How does a small protein grip a surface where greasy and aromatic side chains lie among charged ones? It must cover the former without stranding the latter away from water or a partner. That is the problem posed by a helix and its neighbouring loops and strands on D-aminoacyl-tRNA deacylase from the Bacteroidota/Chlorobiota group. Every structure and outcome here is computed; no affinity has been measured.

The target sequence is: MKIIIQRTNSSKLFIDNKLFCETKKGFLALVGFTASDDESLFPWFANRIMNLRIFPDEEGKMNLSLLDVGGEAMFVSNFTLYGDSKKGFRPSYSGAMQPADAELLYYKFVDYINFNYKDTKVASGVFGAMMDIEFVNSGPVTLIIEKNNELKINEKEL

The starting binder, a 94-residue minibinder, is: MSKEFKKLKKQAEKLAKQLKKSDKNIKRALVGVLYNEEEDVYGLFVLIRRYPKDEKTKFPKYVTFPAMPLEEMKKKLEEMGKNIDALKELVEKQ

A model of the two together, with the target as the first chain:
Amino acid sequence: MKIIIQRTNSSKLFIDNKLFCETKKGFLALVGFTASDDESLFPWFANRIMNLRIFPDEEGKMNLSLLDVGGEAMFVSNFTLYGDSKKGFRPSYSGAMQPADAELLYYKFVDYINFNYKDTKVASGVFGAMMDIEFVNSGPVTLIIEKNNELKINEKEL
Amino acid sequence: MSKEFKKLKKQAEKLAKQLKKSDKNIKRALVGVLYNEEEDVYGLFVLIRRYPKDEKTKFPKYVTFPAMPLEEMKKKLEEMGKNIDALKELVEKQ
């Protein structure tokens, strides 16, 4: 599972040239899944992204989390995070989870955030829709957050 | 995960299968169950994605239920299983 976090002053998401949802100060989270992912990753990802100290305090130091600043989160599904562009000029997406499974897991993740972080405004795009996202990366601040389930852990744990 | 939570997840998976089987135009269905250990409450989420034909079927429809105790969750899932058409109507009013 991969999440790209971009710190934003605001985000606006458009579908068919119509404003679909928006957030104020907070972050944009691009969420991608691979075949080994399941909902067991959600507690770790949610705790990481909601508590990362990426917002400046009164002294300008990045000591505050989204929760500390009362920020808002926009989630967008993005399978291209698993794009392999090392060979040729046509990226391969074979590392991405199948769309049917990824859709279910995406909406489970957004629901997990809403259920466990009730005081945070959460906005979501639509899985599989063409989405235009208007935002300013404030900073810039961009983080790549990745964690995978270990299916063959015995060789690595020894 | 607790025995009760595992049982609820199994019921939710069966209900999602019932939703999909109930209508050939349903491409995917999800019934998600969450548990908050600190508050001892359950969350319920139902999503239906149809094969797209028009603006009404272009996007998935979903509903999130208020957090509830175990016995209310058990009743909710059982009631939904007894009337799949009512559940479809509820979700698709969104």

All mutations are in the binder, and each design is built on and compared with the best so far, the incumbent.

Leu30, on the binder's first strand, rests against the target's Leu104 and Lys108, while Thr64, on the third, grazes the target's Asp111. What do p.Leu30Gln and p.Thr64Gln do to binding? It is predicted to become far weaker. The glutamines hydrogen-bond to the Leu104 backbone and to Asp111, respectively, but the binder's Phe45 and Pro60 leave the target's Tyr107. The new bonds may not repay the lost packing, though neither mutation can be blamed alone.

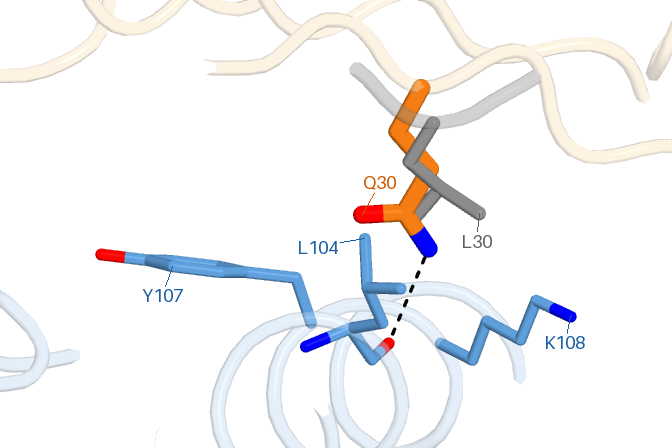
The site of p.Leu30Gln, with the old side chain gray, the new one orange, and the target's Leu104, Tyr107 and Lys108 blue. Each close-up shows one of several predicted models, with close polar atoms joined by dashes; the text counts only contacts that most of the models share.

Also on the third strand, Tyr62 only brushes the target's Tyr107. Do p.Tyr62Arg and p.Thr64Arg leave affinity as it was? No, predicted affinity rises. Both arginines form salt bridges with the target's Asp111; Arg62 also lies against Tyr107 and hydrogen-bonds to Ser124, while Arg64 leans on Asn114. Long, positive side chains plausibly suit this exposed acid. This design becomes the incumbent.

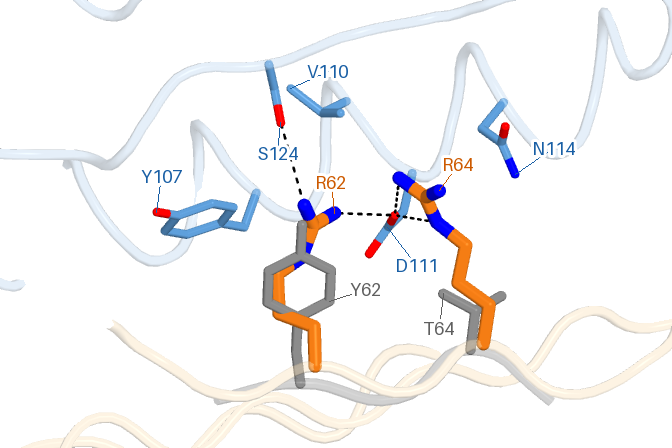
Mutations p.Tyr62Arg and p.Thr64Arg beside the target's Tyr107, Asp111, Asn114 and Ser124.

With Arg64 now engaging the target's Asp111 and Asn114, is p.Arg64Glu favourable or unfavourable? Unfavourable, the model says. Glutamate hardly reaches Asn114 and cannot pair with Asp111, so the lost salt bridge is a likely cause.

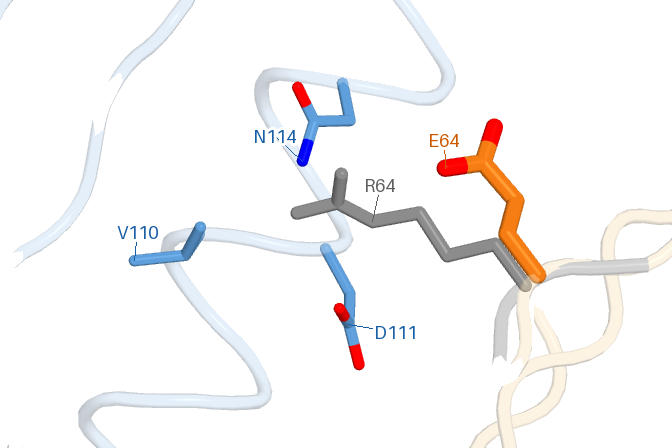
Mutation p.Arg64Glu near the target's Asp111 and Asn114.

Phe45, on the second strand, covers the target's Lys108 and Asp111, and Arg62 touches Tyr107, Asp111 and Ser124. What follows from p.Phe45Leu with p.Arg62Leu? Predicted binding is about the same. Both leucines settle against Tyr107, perhaps offsetting the polar contacts given up. The incumbent stays.

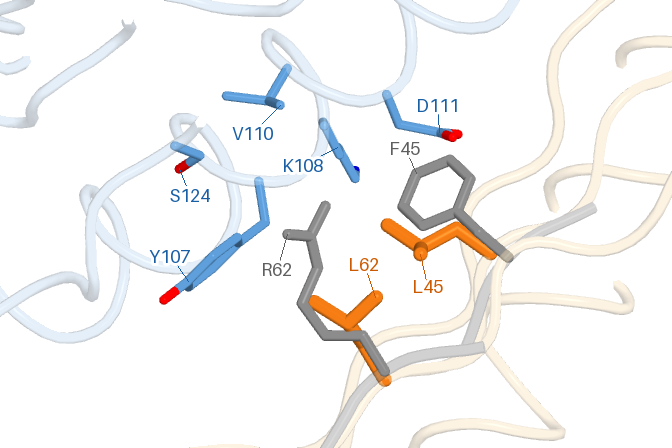
Mutations p.Phe45Leu and p.Arg62Leu near the target's Tyr107, Lys108, Asp111 and Ser124.

Does affinity survive p.Arg64Leu, which replaces that arginine beside the target's Asp111 and Asn114 with an uncharged residue? No, computed affinity drops. Leucine keeps the packing on Asn114 but loses the salt bridge. With glutamate also faring worse, this suggests that arginine's charged tip matters here.

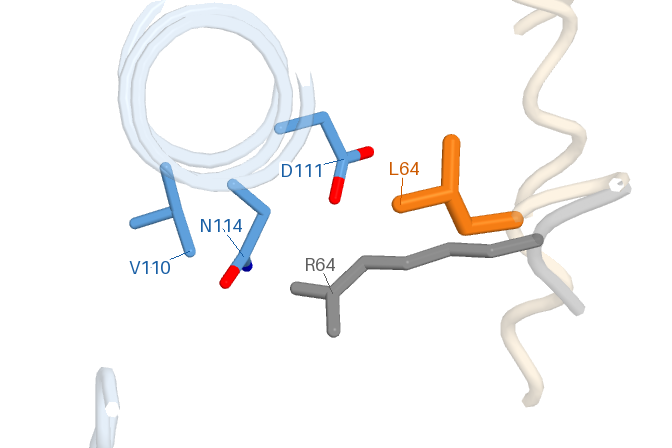
Mutation p.Arg64Leu beside the target's Asp111 and Asn114.

The binder's loop residue Glu39 pairs with the target's Lys118. Arg49, on the second strand, packs and forms a salt bridge with the target's Glu103, and hydrogen-bonds to the Phe127 backbone. Are p.Glu39Ser and p.Arg49Tyr a help or a hindrance? A large hindrance, by prediction. Serine finds no lasting partner and tyrosine merely skims Glu103. Either loss could be responsible.

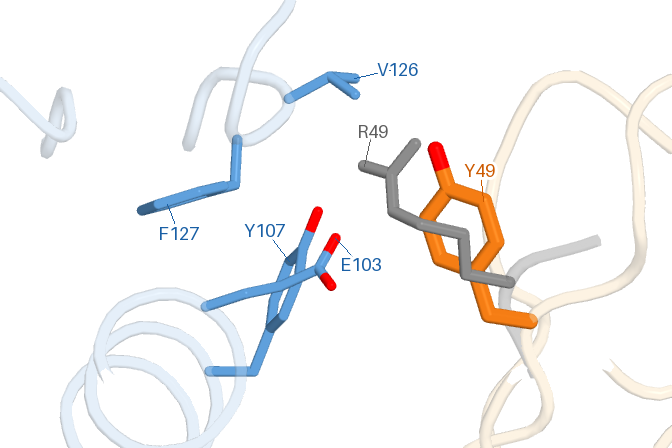
The p.Arg49Tyr site with the target's Glu103, Tyr107, Val126 and Phe127.

Phe59 reaches from a binder loop onto the target's Ile15 and Val126. How does p.Phe59Thr affect binding? Modelled binding weakens. Threonine touches the target's Phe20 instead, and is probably too small and polar to cover this greasy patch.

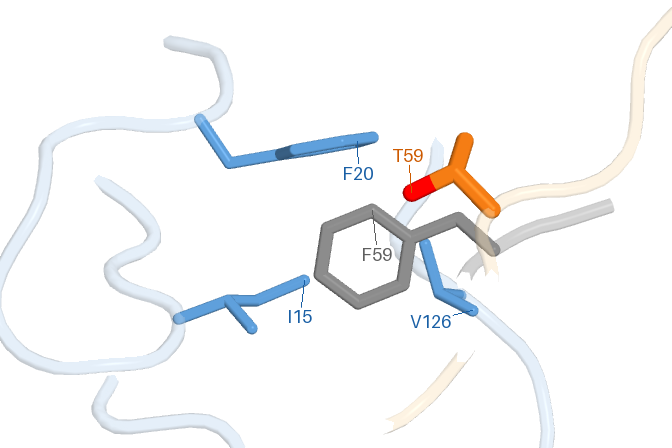
Mutation p.Phe59Thr among the target's Ile15, Phe20 and Val126.

Is affinity intact after p.Arg62Asn removes the arginine that meets the target's Tyr107, Asp111 and Ser124? Yes, predicted affinity is essentially unchanged. Asparagine makes no stable contact, although the binder's Phe45 regains Tyr107. Arg62 thus seems dispensable, hinting that Arg64 supplied the earlier gain. The incumbent keeps its place.

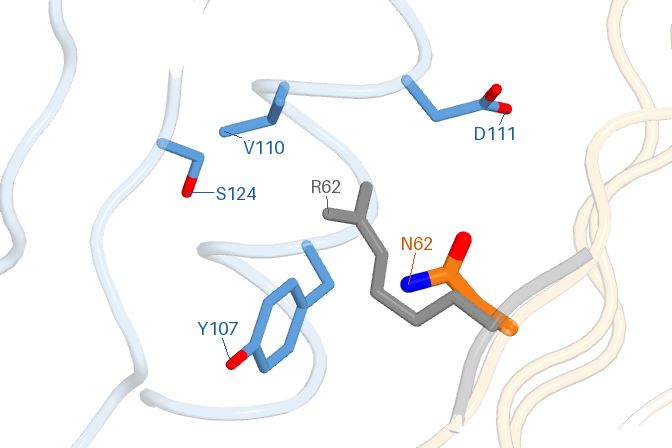
Mutation p.Arg62Asn near the target's Tyr107, Asp111 and Ser124.

Gly32, on the first strand, has no side chain and no consistent contact. Is p.Gly32Asn favourable or unfavourable? It is computed to be favourable. Asn32 hydrogen-bonds to the target's Asp111, while Arg64 trades its salt bridge for a hydrogen bond to the Asn114 backbone. The amide apparently supplies the acid with a partner from an unused position. This is the new incumbent, and it retains both added arginines.

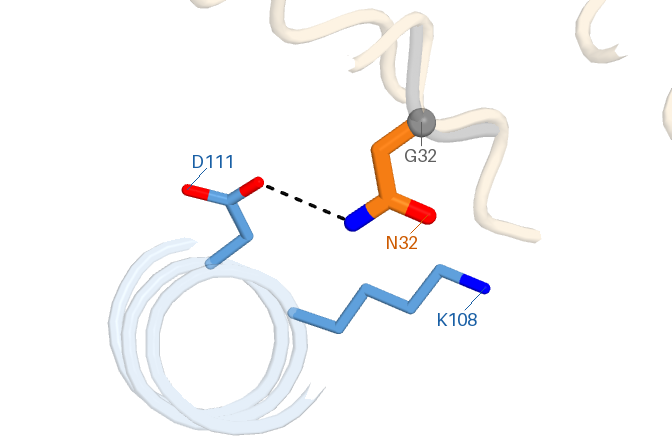
Mutation p.Gly32Asn beside the target's Lys108 and Asp111.

Phe59 now spans the target's Ile15, Phe20 and Val126, and Arg62 meets Tyr107 and Asp111. What is the consequence of p.Phe59Leu with p.Arg62Tyr? Little or none is predicted. Tyr62 holds no contact, but Arg64 returns to Asp111. Leu59 keeps Phe20 and Val126, so it may preserve enough of the greasy cover that threonine could not. Neither mutation is kept.

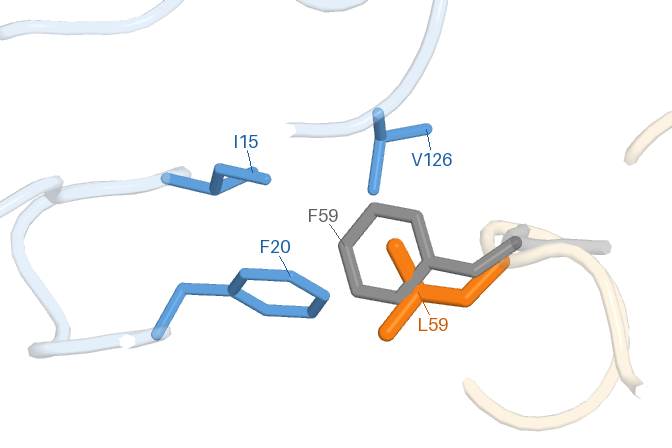
The p.Phe59Leu site with the target's Ile15, Phe20 and Val126.

Ala29, on the first strand, scarcely touches the target's Leu104. Does p.Ala29Ile leave affinity intact? Yes, in the model it is much the same. Isoleucine makes no more contact than alanine, presumably because this position faces away from the target. Alanine stays.

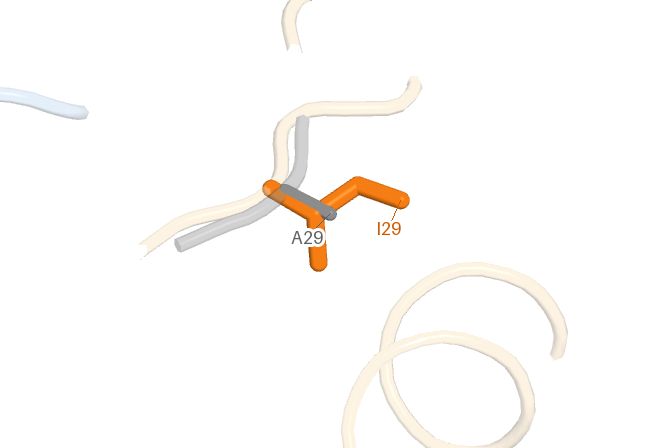
Mutation p.Ala29Ile, with no target residue near enough to draw.

Tyr42, on the second strand, grazes the target's Phe115, while Arg62 still engages Tyr107 and Asp111. Do p.Tyr42Asp and p.Arg62Gln help or hurt? They are predicted to hurt badly. Both new residues make only glancing contact; the binder's Phe45 leaves Phe115, and its Glu39 loses Lys118. Since position 62 tolerates other replacements, suspicion falls on Asp42, perhaps through disturbance of the binder's own fold, but it is never tried alone.

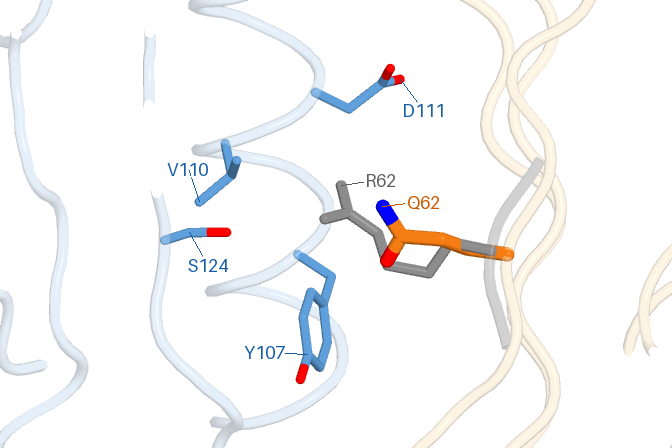
The p.Arg62Gln site with the target's Tyr107, Asp111 and Ser124.

What does p.Arg49Tyr do by itself, replacing the arginine that links the target's Glu103 and Phe127 backbone? Predicted binding becomes far weaker. Tyrosine only brushes Glu103 and Val126, and both the salt bridge and the hydrogen bond vanish. A neutral ring seems a poor substitute for a long, positively charged hydrogen-bond donor.

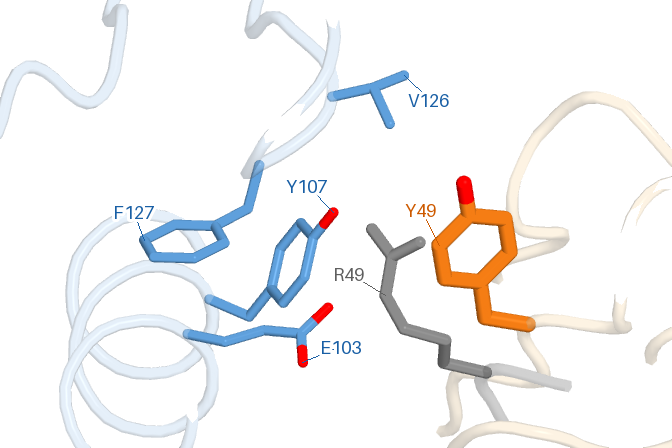
Mutation p.Arg49Tyr near the target's Glu103, Val126 and Phe127.

Gly43, on the second strand, lies at the fringe of the target's Phe115. Does affinity hold up under p.Gly43Thr with p.Arg49Thr, which again removes the link to Glu103 and Phe127? No, computed affinity falls steeply. Thr43 packs against Phe115, but Thr49 hardly reaches Glu103. Losing Arg49 is the likelier cause, although Thr43 may contribute.

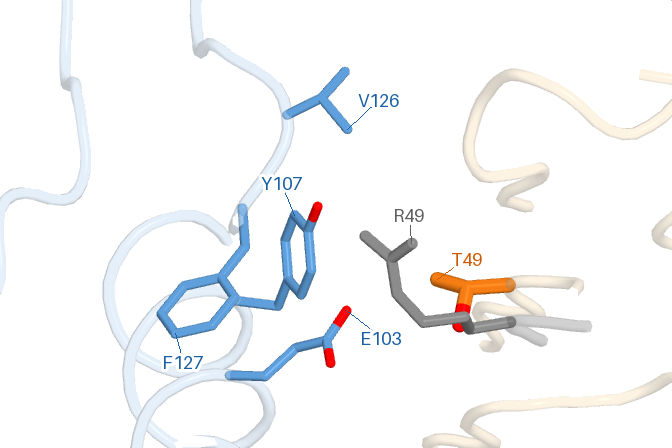
The p.Arg49Thr site with the target's Glu103, Val126 and Phe127.

The binder's Glu39 forms a salt bridge with the target's Lys118. Is the charge reversal p.Glu39Arg favourable or unfavourable? Neither; it looks neutral in the model. Arginine lies along Lys118 despite their like charges and hydrogen-bonds to the target's Phe115 backbone, which may compensate for the lost pairing. The incumbent stands.

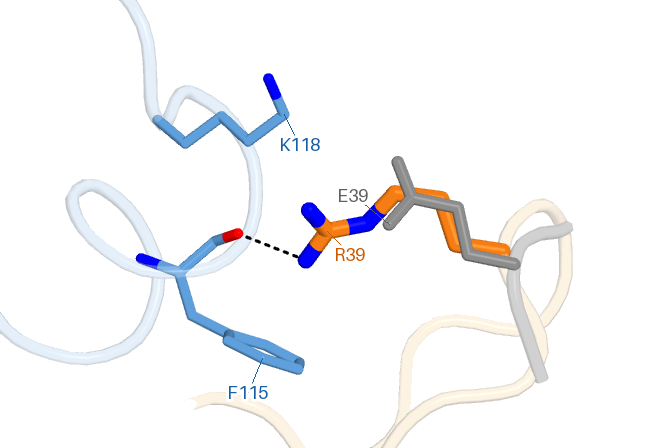
Mutation p.Glu39Arg beside the target's Phe115 and Lys118.

The best design overall carries p.Gly32Asn, p.Tyr62Arg and p.Thr64Arg. It is predicted to bind far better than the start, with a confidently modelled interface.

Its sequence is: MSKEFKKLKKQAEKLAKQLKKSDKNIKRALVNVLYNEEEDVYGLFVLIRRYPKDEKTKFPKRVRFPAMPLEEMKKKLEEMGKNIDALKELVEKQ

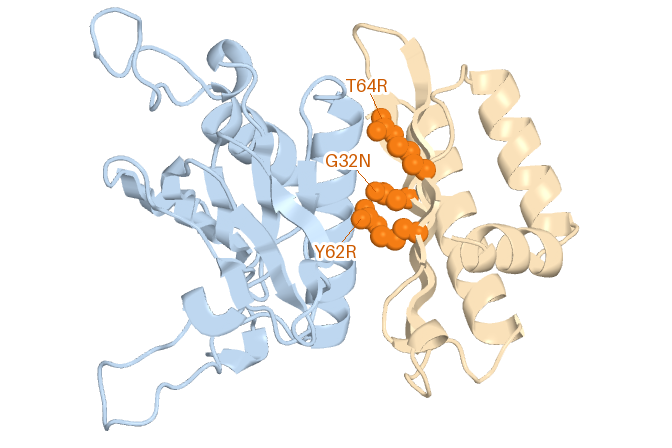
The final complex, with the target pale blue, the binder pale orange and the side chains that differ from the start as orange spheres.

So what does this target want? The predictions favor arginine at binder position 49, bridging the target's Glu103 and Phe127 backbone, and polar partners around Asp111 and Asn114, supplied by asparagine at 32 and arginine at 64. They favor a sizeable hydrophobic residue at 59, over the target's Phe20 and Val126. The binder's Leu34, Leu47 and Pro60 also pack against the target helix, though none is varied, while positions 29, 39 and 62 look tolerant. The predictions argue against tyrosine at 49, threonine at 59, and glutamate or leucine at 64. Glutamine at 30 or 64, aspartate at 42 and threonine at 49 also deserve caution, though each appears only alongside another mutation.